Reshaping a nanobody against a bacterial DUF1492 domain protein

The target is a DUF1492 domain-containing protein from bacteria, and the chain shown may be only one domain of it. The binder is a nanobody, a single antibody domain that reaches its target mainly through three variable loops, CDR1, CDR2 and CDR3. Both chains are numbered sequentially from the first residue shown, so the nanobody numbers do not follow an antibody numbering scheme.

Target sequence: MASAKVLYNLEKTMNTYKELKKKLEMLSMSIIKIRPMDGNNNSKITILDKLLEMDDMLDGLDEKEEMLLRLVYLEGTTFEKASSTIGVSRATAFRMRDRAATKIYEMKGRIYVSMPGCV

Starting nanobody, the first parent sequence: QVQLVESGGGLVQAGGSLRLSCGASGTSVDLPRMGWYRQASGKQRELVASIKKSGSTLYADSVKGRFTISRDNAKNTVYLQMNSLKPEDTAVYYCKARQRPGVNLYYYWGQGTQVTVSS

In silico complex, binder last:
């Protein structure tokens, strides 16, 4: 069973991903003006990079785990409906959520960047 | 260890085309995501295009319809076809790849290739 801290991290991560996707959509439709007063025109660039990193973490999950998290946290589907959609019991869906939450929590502490000429 | 080598940069007149290539040297590793970034003088590095092993792509708004990202999964090589080039496309173009063994996220950068678009 995942700890409250691990589950809180999952909820925060998925909410951030959802909020960034909404913000990117608004910027792409020119509904919200981006002011250059932030010193650069990088708001869309920064959002895209963050979304790619979060997408990379979701890609580290099993296909059914990833689908479960997207259905429940991004689309707002209940665990009961999401479990039926991916073909597992509700109890199995909760265990899958716990495993996925643990994986995401661990991935956040294990991001490594290698620059050219560095070993 | 993954090393990325870019090629195909150079000087081109506005309206022209270039094709960039980036290969992972030395081994057959699993690289679920590869992409291109660029950095113009005095500006922050920005995402240009990203492609997953599945073929799923993402483009910056500034290059949509002009640039096409593609990859050869067998060679771990990513390409950027750049058409209808503009002076504002002038930048150093960097290859980036992600490797994901387990819960570790490894990101690798190439050294970059200069693209200069003259008016």
């Amino acid at each position: 069973m995942a700890s409250a801290k691990v589950l809180y991290n999952l909820e925060k991560t998925m909410n951030t991903y959802k909020e960034l996707k909404k913000k990117l959509e608004m910027l792409s439709m020119s509904i919200i003006k981006i002011r250059p007063m932030d010193g650069n025109n990088n708001s869309k660039i920064t959002i895209l990079d963050k979304l790619l990193e979060m997408d990379d973490m979701l890609d580290g999950l099993d296909e059914k785990e990833e689908m479960l998290l997207r259905l429940v946290y991004l689309e707002g589907t209940t665990f009961e409906k999401a479990s039926s959609t991916i073909g597992v019991s509700r109890a199995t869906a909760f265990r899958m959520r716990d495993r996925a939450a643990t994986k995401i929590y661990e991935m956040k502490g294990r991001i490594y960047v290698s620059m050219p000429g560095c070993v | 260890q993954v090393q990325l080598v870019e090629s195909g940069g150079g000087l081109v007149q506005a309206g022209g085309s270039l094709r960039l290539s980036c290969g992972a040297s030395g081994t057959s590793v699993d690289l679920p995501r590869m992409g291109w970034y660029r950095q113009a003088s005095g500006k922050q590095r920005e995402l240009v295009a990203s492609i997953k092993k599945s073929g799923s792509t993402l483009y910056a708004d500034s290059v949509k319809g002009r640039f096409t990202i593609s990859r050869d999964n067998a060679k771990n090589t990513v390409y950027l076809q750049m058409n209808s080039l503009k002076p504002e496309d002038t930048a150093v173009y960097y290859c980036k790849a992600r490797q994901r063994p387990g819960v570790n996220l490894y990101y690798y950068w190439g050294q970059g290739t200069q693209v200069t678009v003259s008016s």

The site on the target has three parts. One helical stretch offers a greasy patch, I45, L48 and L52, beside a crowd of acids, D49, E53, D55, D56 and D59. A second helical stretch contributes K103, E106 and M107. After it come R110 and a strand, I111 to S114, whose backbone is open to pairing.

The starting nanobody meets each part. In the modelled complex, its R33 (CDR1), K52 (CDR2) and R98 (CDR3) form salt bridges with the target's acids, while framework L47 and CDR2 L58 cover L48 and L52. Further along CDR3, L105 and Y107 pair backbone to backbone with the target strand, and their side chains rest on I111.

All structures and effects here are computed from models and interface scores, not measured in an experiment, so whether any of these nanobodies really binds is unknown. Each candidate below is compared with the parent sequence, the best design up to that point.

1. The first candidate carries the swap K52R in CDR2. It is predicted to impair binding, so the parent sequence stays. K52 forms salt bridges with the target's D55 and D59. R52 keeps only the one with D55 and comes near the target's R70, a like charge. The nanobody's R33 also loses its salt bridge with D55. Arginine and lysine are both positive, but the bulkier arginine probably fits less well here, with another positive charge close by.

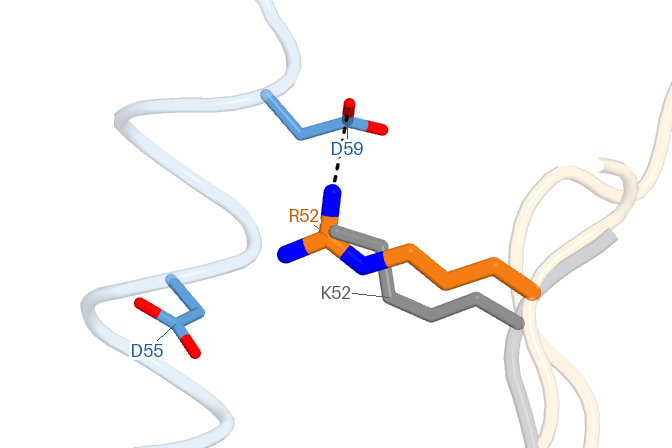
The swap K52R, with the old side chain in gray, the new one in orange and the target's D55 and D59 in blue. These views use one predicted model apiece and draw its polar contacts as dashes; the text counts only contacts that most of the models share.

2. The next candidate tests V103W, in the middle of CDR3. Predicted binding is essentially unchanged, and the parent sequence is kept. V103 lies against the target's R110, whereas W103 lies against K103 of the target instead. A much larger aromatic side chain trades one contact for another, which may be why it brings no net gain.

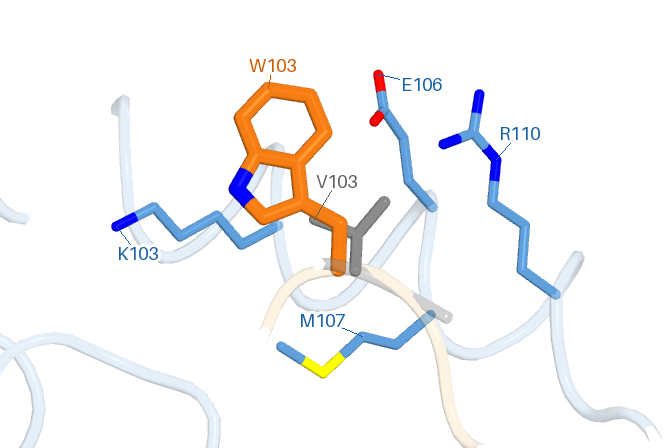
The swap V103W near the target's K103, E106, M107 and R110.

3. Two residues further on, a candidate makes the swap L105R. Its predicted binding is much weaker, and the parent sequence remains. L105 sits at the heart of the CDR3 contact: its backbone pairs with that of R110 and Y112 on the target, and its side chain covers I111. With R105 the model no longer settles on a trustworthy placement, so no new contacts can be read. A likely reason is that a long, charged side chain is a poor replacement for a greasy one against isoleucine.

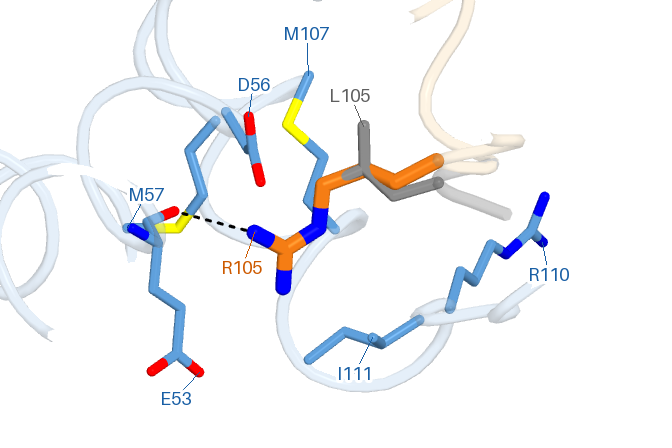
The swap L105R, with the target's E53, D56, M57, M107, R110 and I111.

4. At the start of CDR3, R98W replaces a charged side chain with a broad aromatic one. The candidate scores level with the parent sequence, which is retained. R98 forms salt bridges with the target's D56 and D59 and hydrogen-bonds to the backbone of D56. W98 gives up both salt bridges, but packs against L52 and D56 and hydrogen-bonds to D56. Elsewhere, R100 and Y107 each lose a hydrogen bond, while Q44 gains contact with I45 and R100 with M107. The new packing plausibly makes up for the lost charge pairs.

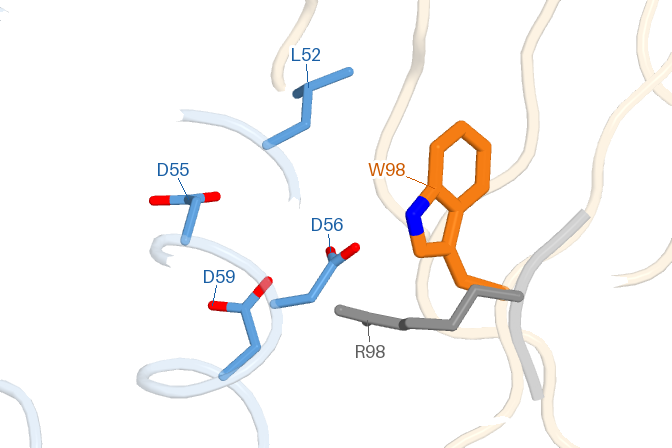
The swap R98W beside the target's L52, D55, D56 and D59.

5. Y107R alters the CDR3 residue that lies between the target's helix and its strand. This candidate scores far below the parent sequence, which therefore stands. Y107 hydrogen-bonds to D56, packs against D56, I111 and V113, and pairs through its backbone with Y112 and S114. The model finds no reliable pose for R107. Arginine could in principle attract D56, but it lacks the aromatic ring that tyrosine lays on I111 and V113, and this may be what costs it.

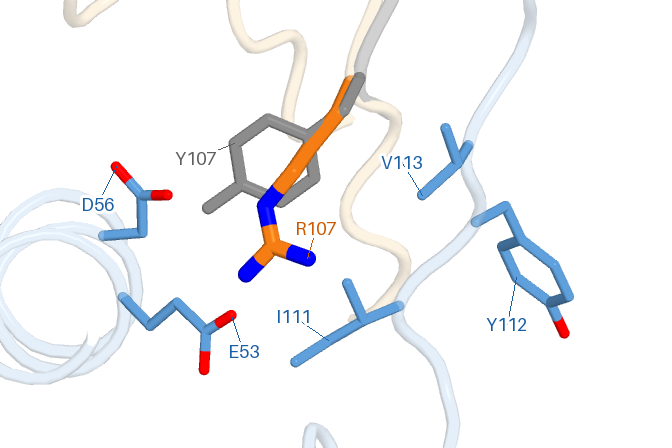
The swap Y107R, with the target's E53, D56, I111, Y112 and V113.

6. Position 98 is tried again with R98D, which reverses the charge. Predicted binding hardly moves, and the parent sequence is carried on. The salt bridges of R98 with D56 and D59 disappear, and D98 ends up near D56, acid beside acid. R100 now hydrogen-bonds to the backbone of D56 rather than D59, V103 gains contact with M107, and N104 loses R110. Like charges should repel, so the level score is surprising; the rearranged neighbours may offset the cost, though the contacts do not settle the matter.

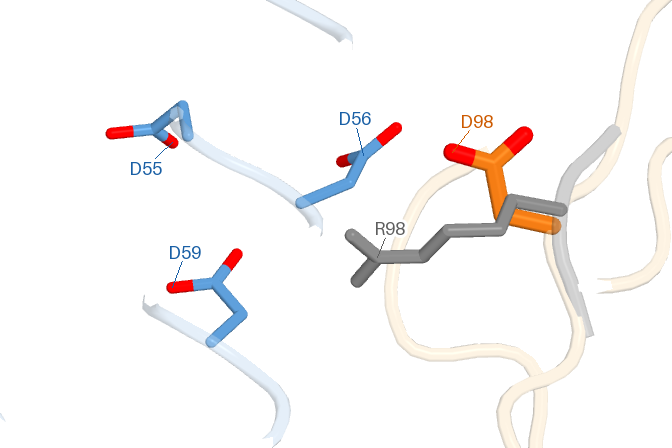
The swap R98D near the target's D55, D56 and D59.

7. A double candidate, V103N + L105T, makes two CDR3 residues more polar at once. It is predicted to diminish binding greatly, and the parent sequence is unchanged. V103 touches R110, while L105 covers I111 and pairs with the target's backbone. Neither new side chain is placed with confidence. Both swaps remove greasy surface, which probably hurts beside I111, but the pair cannot show how much each one contributes.

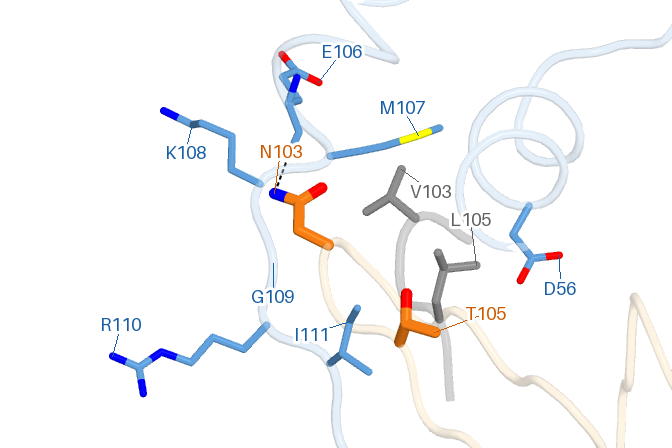
The swaps V103N + L105T, with the target's D56, E106, M107, K108, G109, R110 and I111.

8. Y107G strips the side chain from position 107 altogether. Predicted binding is far weaker, and the parent sequence holds its place. Glycine can offer neither the hydrogen bond of Y107 to D56 nor its packing against D56, I111 and V113. The pose is again unreliable, so the fate of the backbone pairing with Y112 and S114 is unclear. The loss of the whole aromatic side chain is the likeliest cause.

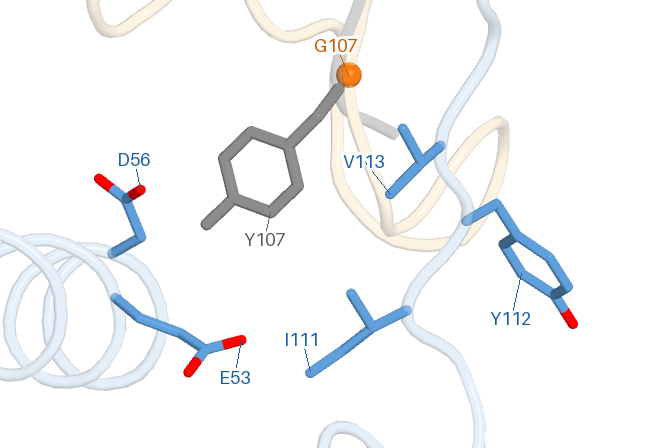
The swap Y107G, laid onto the pose of the earlier design, with the target's E53, D56, I111, Y112 and V113.

9. In CDR1, R33Q exchanges a positive side chain for a neutral one that is still polar. The candidate is predicted to impair binding severely, so the parent sequence goes forward. R33 forms salt bridges with the target's D55 and D56. Glutamine carries no charge and can form neither, and the model gives no dependable pose for it. Losing a positive charge in front of two acids is a reasonable explanation.

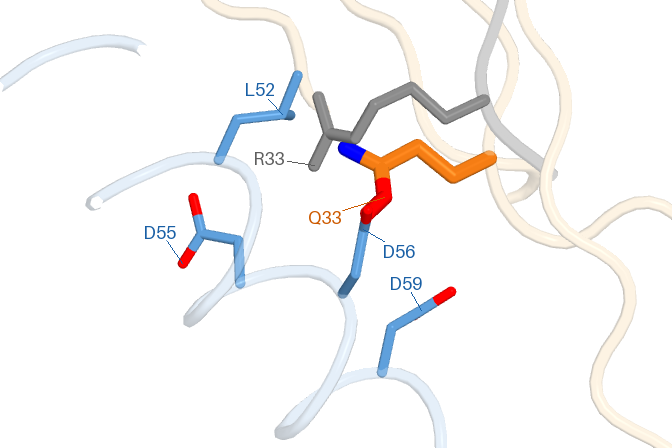
The swap R33Q facing the target's L52, D55, D56 and D59.

10. Y106I puts a branched aliphatic side chain where CDR3 has an aromatic one. The outcome is about even, and the parent sequence is retained. Y106 packs against the target's Y112, and I106 does the same. The contact seems to need some greasy bulk rather than a ring.

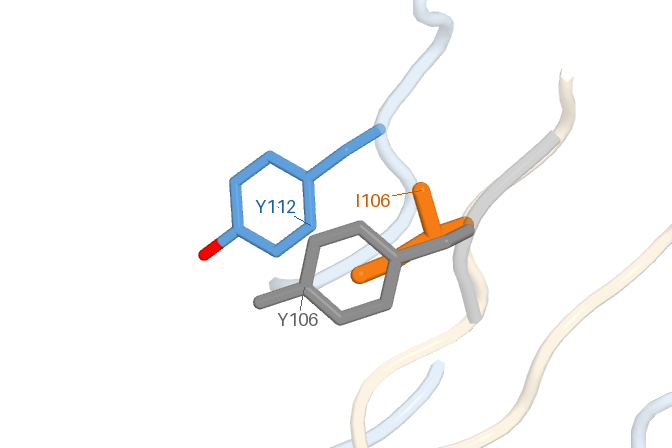
The swap Y106I against the target's Y112.

11. N104S shortens a polar side chain in CDR3. This candidate scores above the parent sequence and replaces it, so S104 is carried forward. N104 touches both R110 and Y112 of the target, while S104 touches only Y112. Q44 gains contact with I45, but R98 and R100 each lose a hydrogen bond to the target's backbone. On paper more is lost than gained, so the contacts do not explain the improvement.

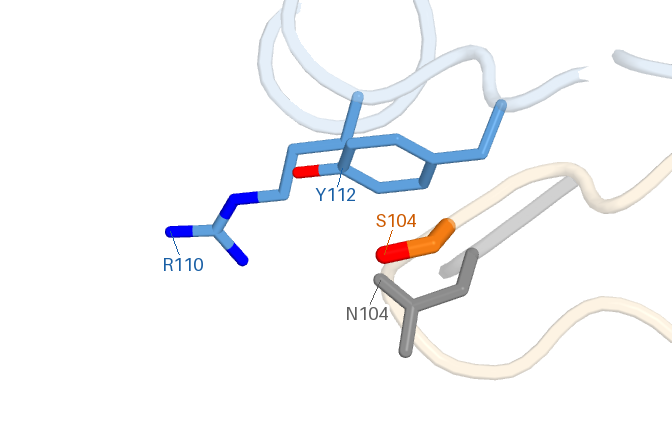
The swap N104S near the target's R110 and Y112.

12. With S104 in place, R33E reverses the charge in CDR1. Predicted binding is much weaker, and the parent sequence with S104 stays. R33 forms salt bridges with D55 and D56, whereas glutamate would bring a negative charge to the same acids. No trustworthy pose emerges. Repulsion between like charges is the probable reason.

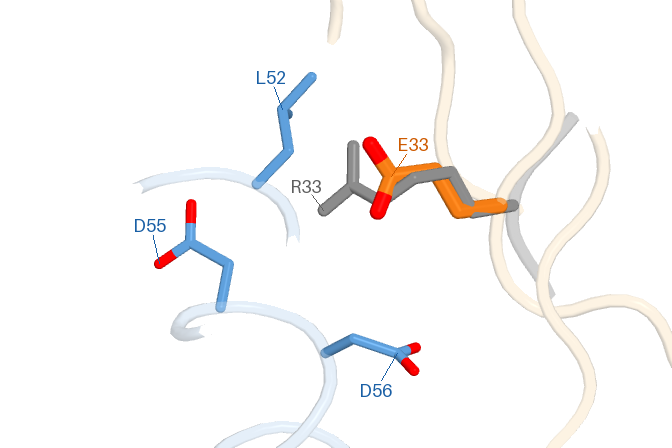
The swap R33E facing the target's L52, D55 and D56.

13. The pair Y107V + Y108L removes two neighbouring aromatic rings from CDR3. It scores far below the parent sequence, which is kept. Y107 bonds to D56 and packs on both helix and strand, while Y108 rests on S114. Neither replacement is placed reliably. Valine cannot make the side-chain hydrogen bond of Y107 to D56, which may account for part of the loss, but the share due to Y108L cannot be separated.

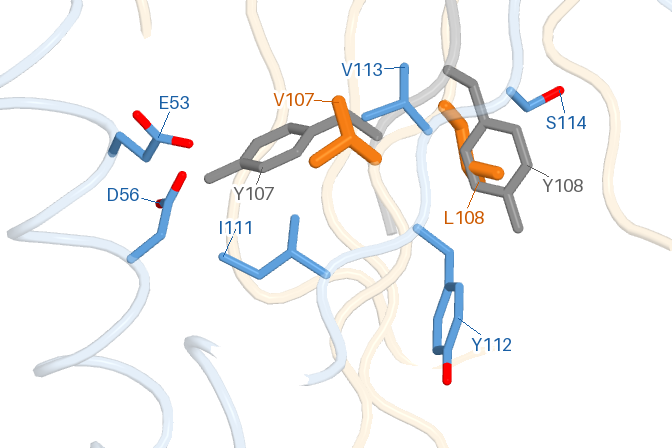
The swaps Y107V + Y108L, with the target's E53, D56, I111, Y112, V113 and S114.

14. Another pair, L58D + R98N, alters CDR2 and the start of CDR3 together. The candidate is predicted to improve binding and becomes the new parent sequence, so D58 and N98 join S104. L58 touches L52, and D58 lies against both L48 and L52. R98 gives up its salt bridges with D56 and D59, and N98 hydrogen-bonds to D56 instead. Around them, Y37 gains contact with D49, L47 with L48, and R100 a hydrogen bond to the backbone of D56; Q44 loses I45 and Y107 loses V113. The wider framework contact may help, but the gain belongs to the pair and cannot be assigned to either swap.

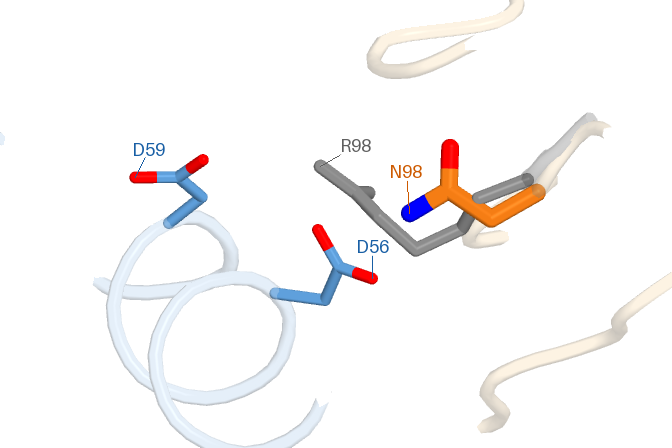
The swap R98N, one of the pair L58D + R98N, near the target's D56 and D59.

15. R100L replaces a charged CDR3 side chain with a greasy one. Predicted binding is stronger again, and L100 enters the parent sequence. R100 hydrogen-bonds to the backbone of D56 and D59 and packs against D59, G60 and M107. L100 keeps only the packing on D59 and G60. In return, L47 now reaches I45 and D49, and A60 reaches I45. The added greasy contact around I45 may outweigh the lost hydrogen bonds.

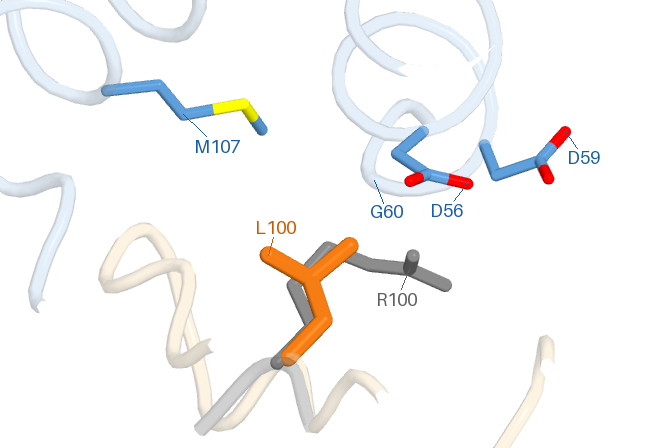
The swap R100L near the target's D56, D59, G60 and M107.

16. D58E + L105F lengthens the acid in CDR2 and puts an aromatic ring at the centre of CDR3. The candidate is predicted to diminish binding, and the parent sequence remains. Both new residues keep the listed contacts of the old ones: E58 on L48, and F105 on D56 and I111 with its backbone pairing intact. The losses lie elsewhere, as L47 drops I45 and D49, and Y107 drops its hydrogen bond to D56. The larger side chains may disturb their neighbours, but which swap is responsible stays open.

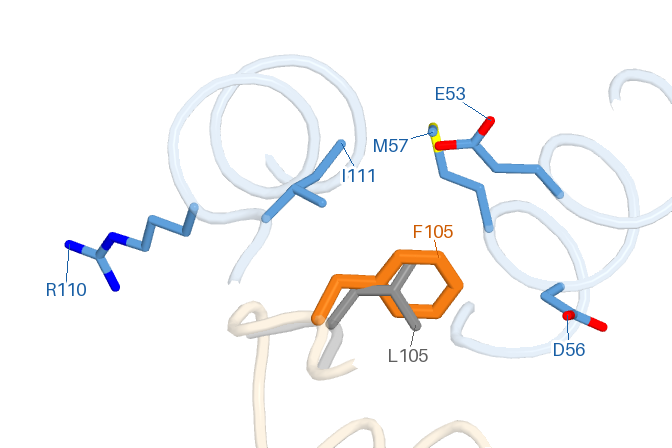
The swap L105F, one of the pair D58E + L105F, with the target's E53, D56, M57, R110 and I111.

17. D58I puts a greasy side chain at the same CDR2 position. Predicted binding is about equal, and the parent sequence is not replaced. D58 lies against L48, while I58 makes only a marginal contact with L52. R33 regains a salt bridge with D55, and Q44 and E46 touch I45, but Y37 loses its contacts with D49 and L47 loses I45. These gains and losses appear to cancel.

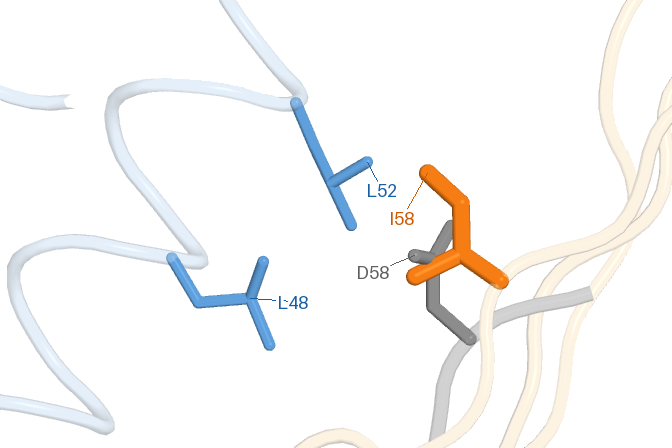
The swap D58I near the target's L48 and L52.

The best design overall is therefore the parent sequence that carries L58D, R98N, R100L and N104S. It scores far above the starting nanobody, and its modelled interface is confident.

Final nanobody: QVQLVESGGGLVQAGGSLRLSCGASGTSVDLPRMGWYRQASGKQRELVASIKKSGSTDYADSVKGRFTISRDNAKNTVYLQMNSLKPEDTAVYYCKANQLPGVSLYYYWGQGTQVTVSS

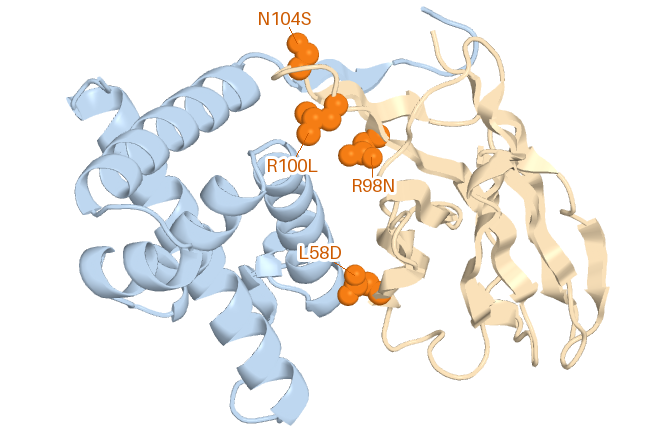
The whole final complex, with the target in pale blue, the nanobody in pale orange and the side chains that differ from the start as orange spheres.

What does this target want from a binder? The predictions favor a tyrosine at position 107 above all, since arginine, glycine and, alongside Y108L, valine all score far lower. That residue bonds to D56 and covers I111 while its backbone pairs with the strand. Position 105 favors leucine over I111: arginine alone costs a great deal, and threonine and phenylalanine also fall short, though each was tried only with a second swap. Position 33 needs a positive charge to face D55 and D56, as neither a neutral nor a negative side chain serves. At position 52, lysine is preferred to arginine.

Other positions are more forgiving. Position 98 accepts tryptophan or aspartate at no clear cost, and asparagine belongs to a pair that improves the score, so its original salt bridges seem dispensable. Positions 103 and 106 tolerate the single swaps to tryptophan and isoleucine, and position 58 takes aspartate or isoleucine about equally well in the final setting. Leucine at 100 and serine at 104 are each favored on their own, although the reason for the serine is unclear.

The broad lesson is to keep a positive charge where it meets the acids at positions 33 and 52, but not to assume that every arginine near an acid earns its place. What the predictions warn against is charge at 105 or 107, loss of the ring at 107, and loss of the positive charge at 33.